The surface that the binder covered on ThiS, a sulfur-carrier protein of thiamine biosynthesis from Gammaproteobacteria, was a patch of strands and loops with a short helix at its edge. The binder, a helical minibinder of 92 residues, met it mainly through helices 2 and 3. Nothing was tested at the bench, so every structure and every effect on binding here was a model's prediction.

Target: MDKIEFILNDKEELIEQNSSLLLLIKRKKIQERNIAIEVNQKIIPKSEWNDFKIKQNDIIEVVTAIGGG

Starting design: DPDTVPADPVRELREAVLSFSLKDIADQLNADKELTQNQKRAVYHLALAVHDNPDMTAEEKQDTLRALARQFGVASAREVFDAAKSTMDALQ

Predicted starting complex, target first:
């Protein structure tokens, strides 16, 4: 199974090639309410999470309303 | 019993429109070169707070999010951030 490497909140992660942000959120059991997701410093709105395919070396930040790290 | 009711197409359309407005705000913030990333986060979290506000009707949410998105067309990014902060303070 082909996997890609990326960074989620400063930690190296692996996921299957062509996986969406939505799949990542569900696997990591990340709360979907009141969060912003940034990929390479760009905000990806909820409406795009299922269509956004994670790429090799993407840097993904999950940010809560209180600015948690 | 909500489990026996089919999906409400009017409600689904309203939710789709609200999701589109968040996309417009995200697109405007992503194109902005004046605000810091933390300031962009603050504006987007205001939009999320509006989107998820249980005390607002779908029409009120849509109008508020559209008004916020329109500010990027006529105001500087600094002015949009300041207006968003004032709106957040008024919502509390």
């Amino acid at each position: 199974m082909d996997k890609i490497e990326f960074i989620l909140n400063d930690k190296e992660e692996l996921i299957e090639q062509n996986s969406s942000l939505l799949l990542l959120i569900k696997r990591k059991k990340i709360q979907e309410r009141n969060i912003a997701i940034e990929v390479n410093q760009k905000i990806i709105p909820k409406s795009e999470w299922n269509d956004f395919k994670i790429k090799q070396n993407d840097i993904i930040e999950v940010v809560t309303a209180i600015g948690g790290g | 019993d909500p489990d026996t009711v089919p999906a409400d197409p009017v409600r689904e359309l309203r939710e789709a429109v609200l999701s589109f407005s968040l996309k417009d705000i995200a697109d405007q913030l992503n194109a902005d070169k004046e605000l810091t990333q933390n300031q962009k986060r603050a504006v987007y979290h205001l939009a999320l707070a509006v989107h998820d506000n249980p005390d607002m009707t779908a029409e009120e949410k849509q109008d508020t999010l559209r008004a916020l998105a329109r500010q990027f067309g006529v105001a500087s990014a600094r002015e949009v951030f300041d207006a968003a902060k004032s709106t957040m303070d008024a919502l509390q």

Each round made substitutions in the template, the best design so far, and was compared with it.

In round 1, the variant with Ser19→Glu and Asn30→Phe was predicted to bind far less strongly, and no reliable pose emerged. Ser19 had only grazed the target's Ser47, whereas Asn30 had rested against target Lys42 and Ile43 and hydrogen-bonded to the Ile43 backbone. A phenyl ring cannot make that bond, though either substitution could have been responsible.

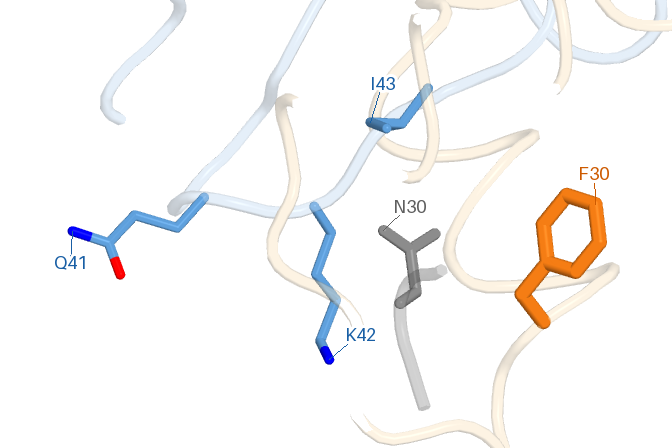
Asn30→Phe overlaid on the earlier pose, with the old side chain gray, the new one orange and target Gln41, Lys42 and Ile43 blue. The close-ups each come from a single predicted structure, whose polar contacts are dashed; only those that persist from model to model count as bonds in the text.

In round 2, the binder bearing Leu29→Ser was predicted to stick far worse than the template. Leu29 had packed against the target's Ile43, and the serine variant could not be placed with confidence. A small polar side chain presumably left that hydrophobic surface poorly covered.

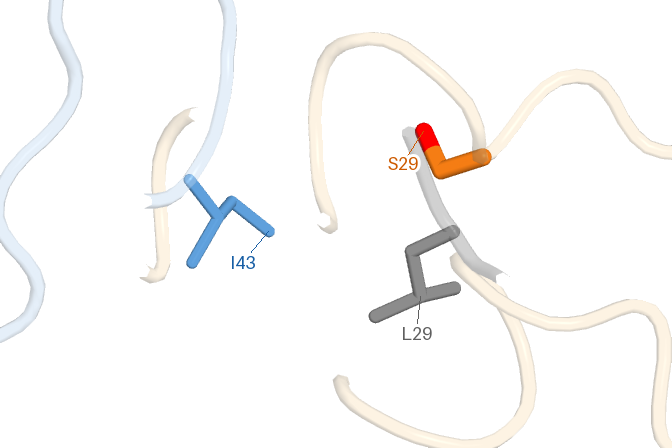
Leu29→Ser overlaid on the earlier pose, beside target Ile43.

On the prediction for round 3, Leu29→Lys with Asp52→Glu would make binding much weaker. The pose was again uncertain. Asp52 had scarcely reached the target's Asn34, so a charge replacing the leucine beside target Ile43 seemed the likelier cause, although the two were not separated.

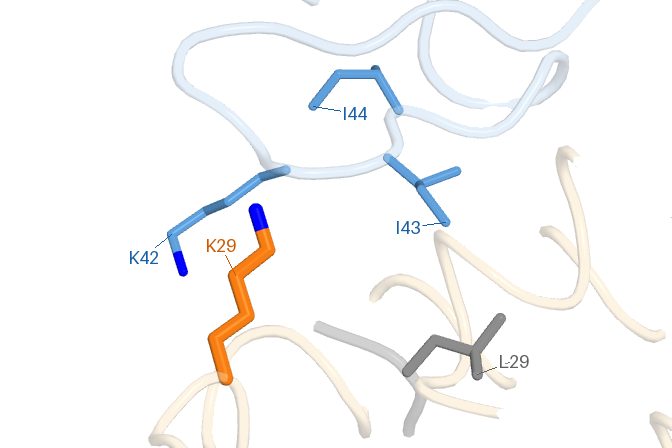
Leu29→Lys overlaid on the earlier pose, near target Lys42, Ile43 and Ile44.

The takeaway for Lys23→Phe in round 4 was that modelled binding deteriorated. Phenylalanine lay against the target's Pro45 and Glu48 as lysine had, but could not keep the salt bridge to Glu48. A like-charge approach between binder Asp27 and that glutamate also disappeared, apparently without making up for the lost ion pair.

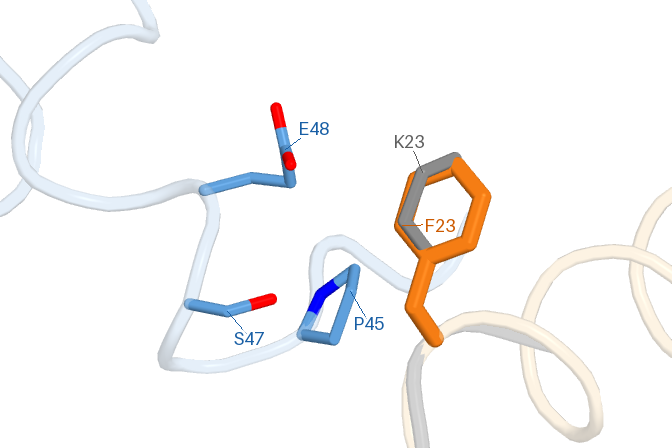
Lys23→Phe with target Pro45, Ser47 and Glu48.

Round 5 paired Ala26→Leu with Arg41→Gln, and the computed verdict was a large loss, with no dependable pose. Ala26 had sat against the target's Ile43 and Pro45, while Arg41 had lain on target Val63 and formed a salt bridge with Glu38. Crowding at the first site, loss of charge at the second, or both could have explained it.

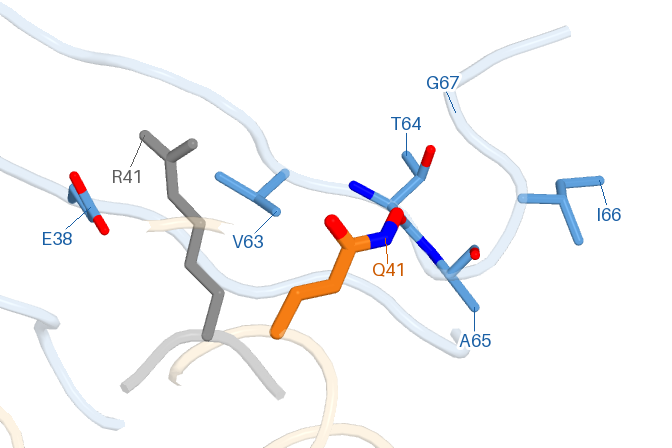
Arg41→Gln with target Glu38 and the stretch from Val63 to Gly67.

In round 6, Asn30→Glu with Tyr44→Glu was predicted to hinder binding severely. No convincing complex was found. Both original residues had touched the target's Ile43, and Tyr44 had also covered target Ala36. Carboxylates are costly to bury against such nonpolar groups, and glutamate cannot donate a hydrogen bond as asparagine can, but their separate effects were unknown.

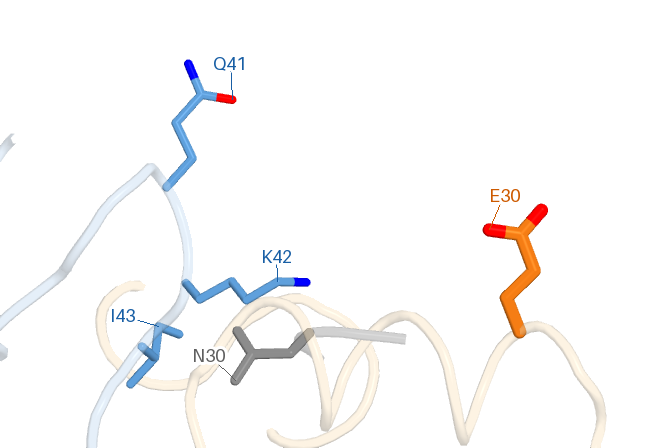
Asn30→Glu overlaid on the earlier pose, beside target Gln41, Lys42 and Ile43.

The Leu48→Met variant of round 7 was expected to bind about as strongly as the template. Leucine had brushed the target's Asn34, Ile35 and Ala36, and the longer, more flexible methionine settled onto Ile35 and Ala36. The closer contact brought no evident benefit, so leucine stayed.

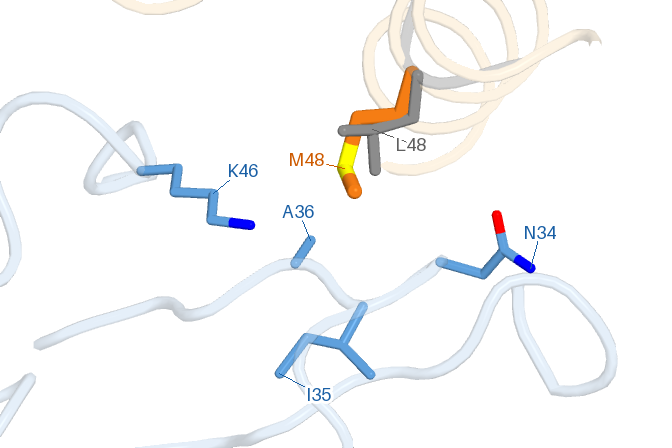
Leu48→Met with target Asn34, Ile35, Ala36 and Lys46.

With Ala26→Ile in round 8, the binder was expected to hold the target far worse. Isoleucine still touched the target's Ile43 and Pro45, but binder Leu29 lost its contact with Ile43. The branched side chain seemed to act as a wedge in a space suited to something small.

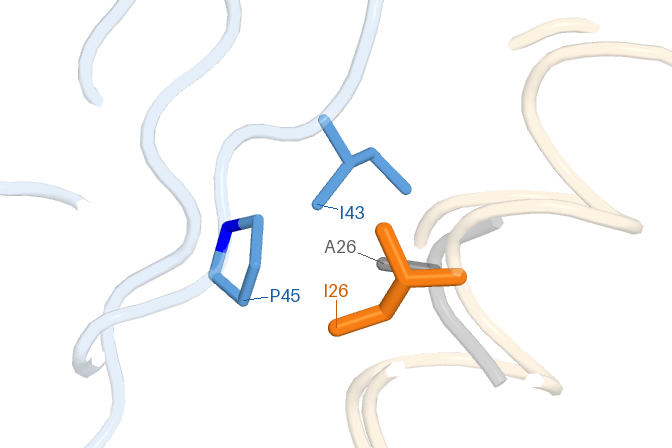
Ala26→Ile against target Ile43 and Pro45.

On the prediction for round 9, Gln37→Arg would make binding stronger. Glutamine had hydrogen-bonded to the backbone of the target's Gln41. Arginine gave up that bond but stayed against Gln41 and formed salt bridges with target Glu38 and Glu61, its long, positive side chain plausibly suiting this acidic patch. Binder Asp52 also gained a hydrogen bond to the target's Asn34 backbone. This variant became the template.

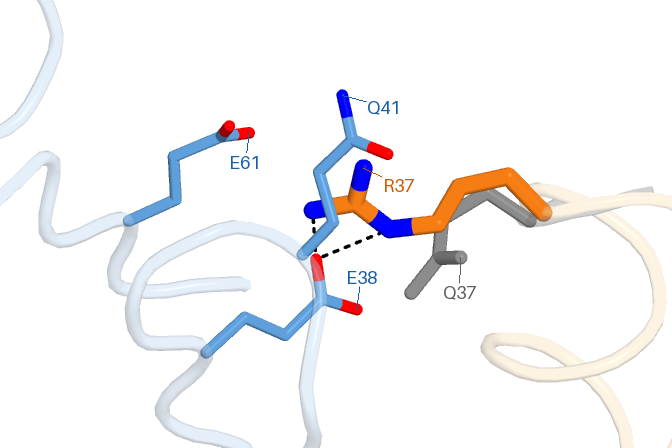
Gln37→Arg with target Glu38, Gln41 and Glu61.

For Leu29→Ala with Arg37→Phe in round 10, the upshot was that predicted binding deteriorated sharply. The model could not settle on a pose. Alanine shortened the side chain that had covered the target's Ile43, and phenylalanine removed the charge that had paired with target Glu38 and Glu61. Neither could be singled out.

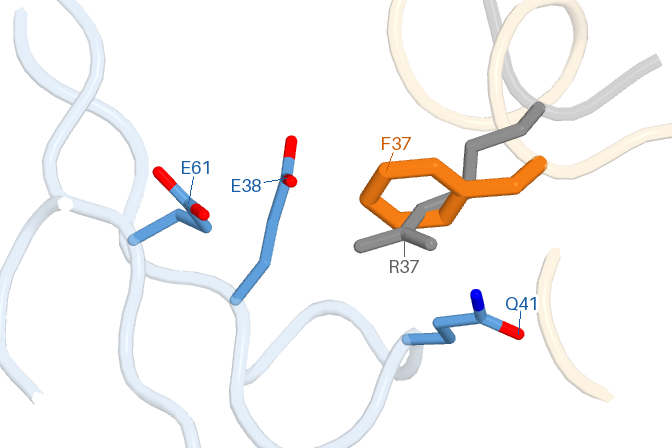
Arg37→Phe with target Glu38, Gln41 and Glu61.

Round 11 combined Ala26→Val with Arg37→Glu, for a heavy predicted loss and no trustworthy pose. Valine brought branching to the close contact with the target's Ile43 and Pro45, and glutamate put a negative charge where arginine had met target Glu38 and Glu61. Crowding and repulsion were both plausible.

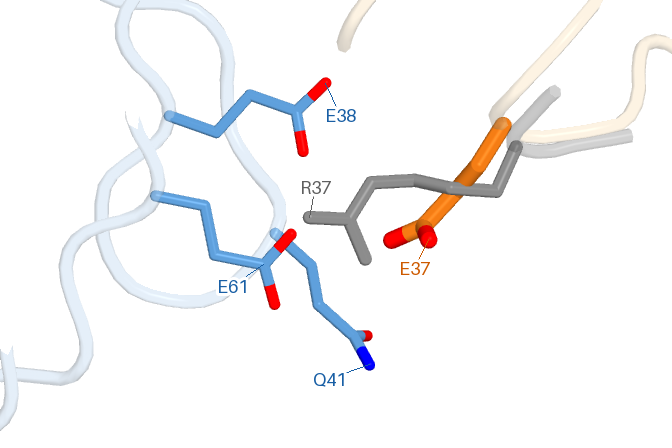
Arg37→Glu with target Glu38, Gln41 and Glu61.

In round 12, Arg41→Pro greatly hindered modelled binding. Proline kept contact with the target's Glu38 and Val63 but lost arginine's salt bridges to Glu38 and Glu61. Binder Arg37 also parted from Glu38, and binder Asp52 from the Asn34 backbone. Besides removing a charge, proline may have distorted helix 3.

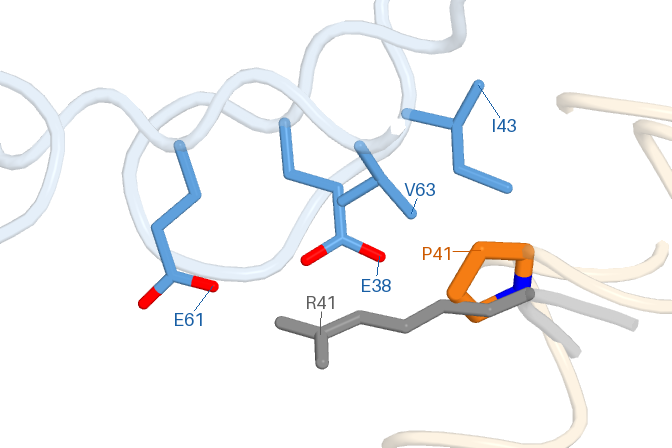
Arg41→Pro with target Glu38, Ile43, Glu61 and Val63.

The round 13 variant, carrying Pro9→Glu and Lys61→Leu, was predicted to bind far more strongly. Neither position, in helices 1 and 4 respectively, had a lasting contact with the target before or after. Elsewhere, binder Gln71 gained a hydrogen bond to the target's Thr64 backbone and a contact with Ala65. Binder Asp52 traded its bond to Asn34 for a salt bridge with target Arg33, and binder Leu48 left target Ala36.

The substitutions may have steadied or repositioned the helices, but the contacts did not reveal how, or which one mattered. Both joined Arg37 in the new template.

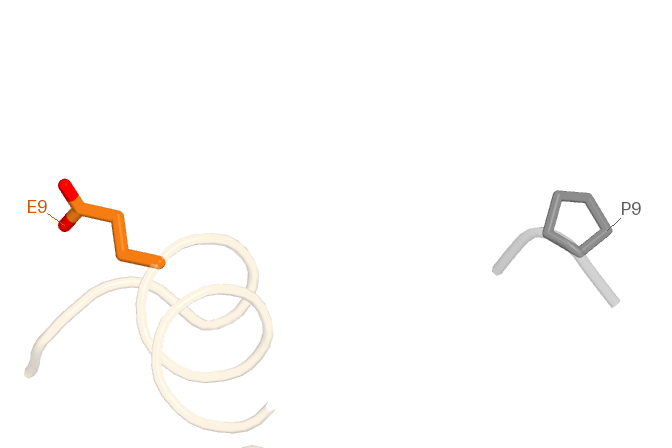
Pro9→Glu, with the old binder overlaid on the new pose and no target residue near enough to draw.

In round 14, the binder bearing Asp52→Arg was predicted to stick about as well as the template. The salt bridge to the target's Arg33 gave way to a hydrogen bond with target Asn34. Since even a charge reversal was tolerated, that bridge seemed dispensable. Aspartate was retained.

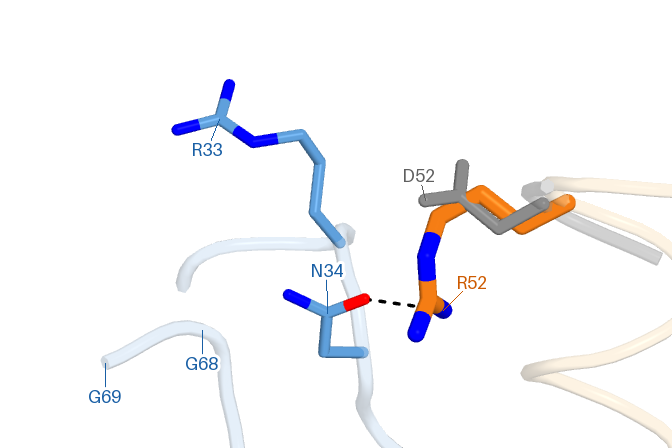
Asp52→Arg with target Arg33, Asn34, Gly68 and Gly69.

By the prediction for round 15, Ala26→Ser would make binding little different. Serine sat against the target's Ile43 and Pro45 just as alanine had. Set beside the isoleucine result, this suggested that size mattered more here than polarity. The template kept alanine.

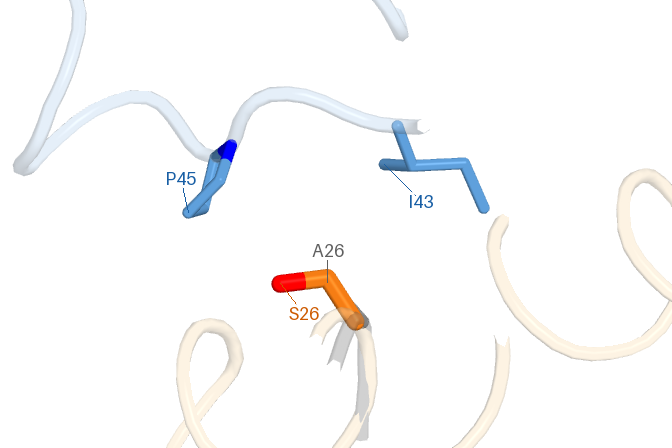
Ala26→Ser against target Ile43 and Pro45.

The takeaway for Gln71→Trp in round 16 was that computed binding held steady. Glutamine had hydrogen-bonded to the backbone of the target's Thr64 and Ile66 and touched Ala65. Tryptophan kept the Thr64 bond and spread across that stretch, so added packing may have offset the lost Ile66 bond. It was not carried forward.

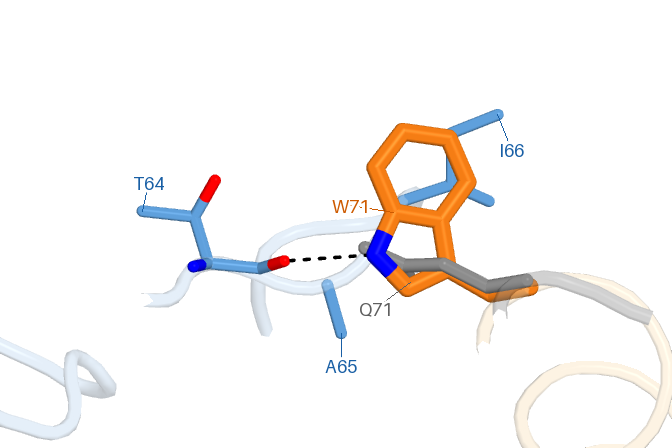
Gln71→Trp with target Thr64, Ala65 and Ile66.

Round 17 paired Arg37→Tyr with Leu68→Glu, and the predicted verdict was neutral, leaving the template unchanged. Tyrosine gave up the salt bridges but hydrogen-bonded to the target's Glu38 and lay against it and Gln41. Position 68 only skimmed the target, at Ala65 before and Ile66 after. Binder Leu48 regained target Ala36, while binder Arg41 lost target Glu61 and Val63, and binder His45 lost Ile35. In this combination at least, position 37 did not need a charge.

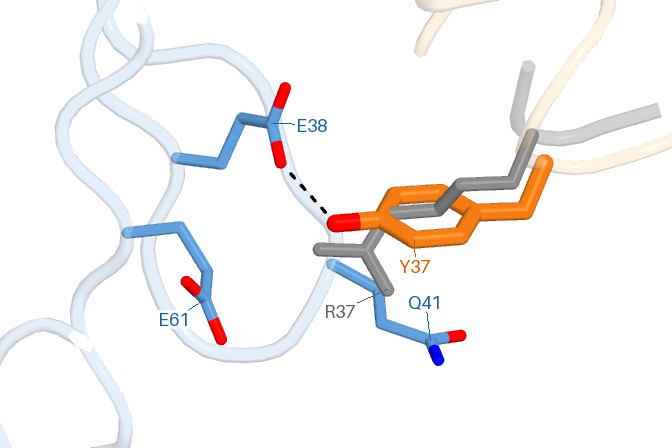
Arg37→Tyr with target Glu38, Gln41 and Glu61.

In round 18, Lys23→Phe with Leu29→Phe was expected to hinder binding badly. Phe23 touched the target's Glu48 but lost the salt bridge and the Pro45 contact, and binder Asp27 no longer approached Glu48. Phe29 still reached target Ile43, yet binder Asn30 lost its packing there and its backbone hydrogen bond to target Lys42. Phe23 alone had been unfavorable on an earlier template, and the ring at 29 may have added crowding.

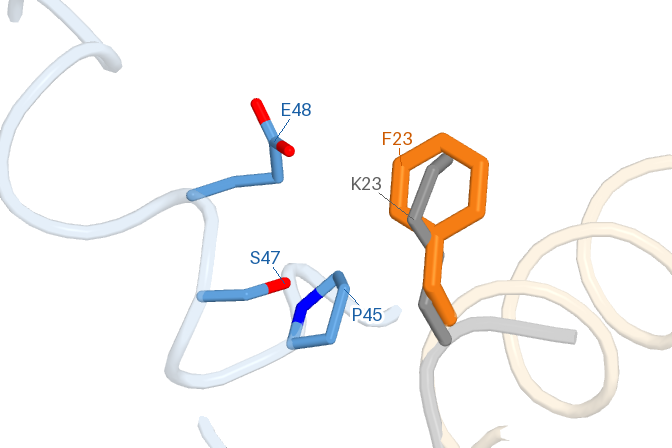
Lys23→Phe with target Pro45, Ser47 and Glu48.

In round 19, the variant with Asp52→Ser and Phe72→Ser was predicted to bind less strongly. Ser52 lost the bridge to the target's Arg33 and only grazed Asn34, while Ser72 abandoned the ring's contact with target Val63. Binder His45 lost target Ile35 and its hydrogen bond to the Val63 backbone, and binder Arg41 no longer lay against Glu38. Given the tolerance already seen at 52, removal of Phe72 was the likelier cause, though it was not isolated.

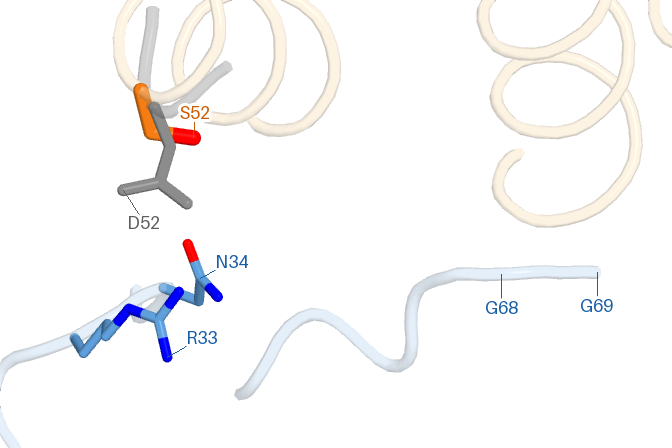
Asp52→Ser with target Arg33, Asn34, Gly68 and Gly69.

The best design overall came from round 13 and carried Pro9→Glu, Gln37→Arg and Lys61→Leu. It was predicted to bind far better than the starting design, with a confidently modelled interface.

Final design: DPDTVPADEVRELREAVLSFSLKDIADQLNADKELTRNQKRAVYHLALAVHDNPDMTAEELQDTLRALARQFGVASAREVFDAAKSTMDALQ

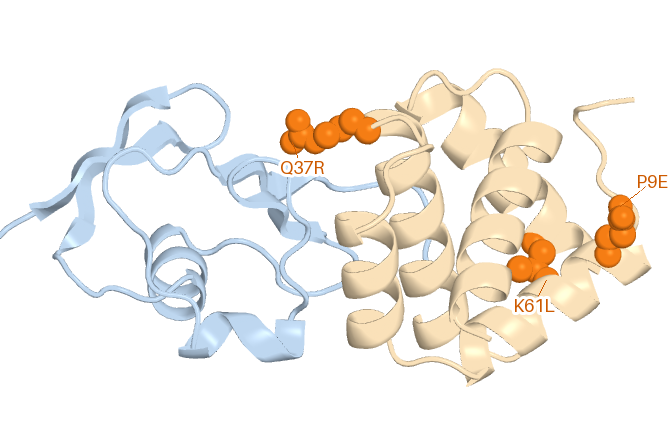
The final complex, with the target pale blue, the binder pale orange and the side chains that differ from the start as orange spheres.

The predictions favored a close fit around the target's Ile43 and Pro45, with alanine or serine at binder position 26 and leucine at 29. Binder Asn30 supplied backbone hydrogen bonding there and Tyr44 aromatic cover, although both were changed only in pairs. Binder His45, never varied, and Phe72 covered the region around target Val63.

For the target's acidic residues, the predictions favored binder Lys23 opposite Glu48, and binder Arg37 and Arg41 opposite Glu38 and Glu61, with tyrosine a possible alternative at 37. Binder positions 48, 52 and 71 tolerated the single substitutions tried, and Glu9 with Leu61 helped from outside the interface. The predictions argued against bulk at 26, a small or polar residue at 29, phenylalanine at 23 and proline at 41 and, less certainly, against acidic side chains facing the target's Ile43 or its glutamates.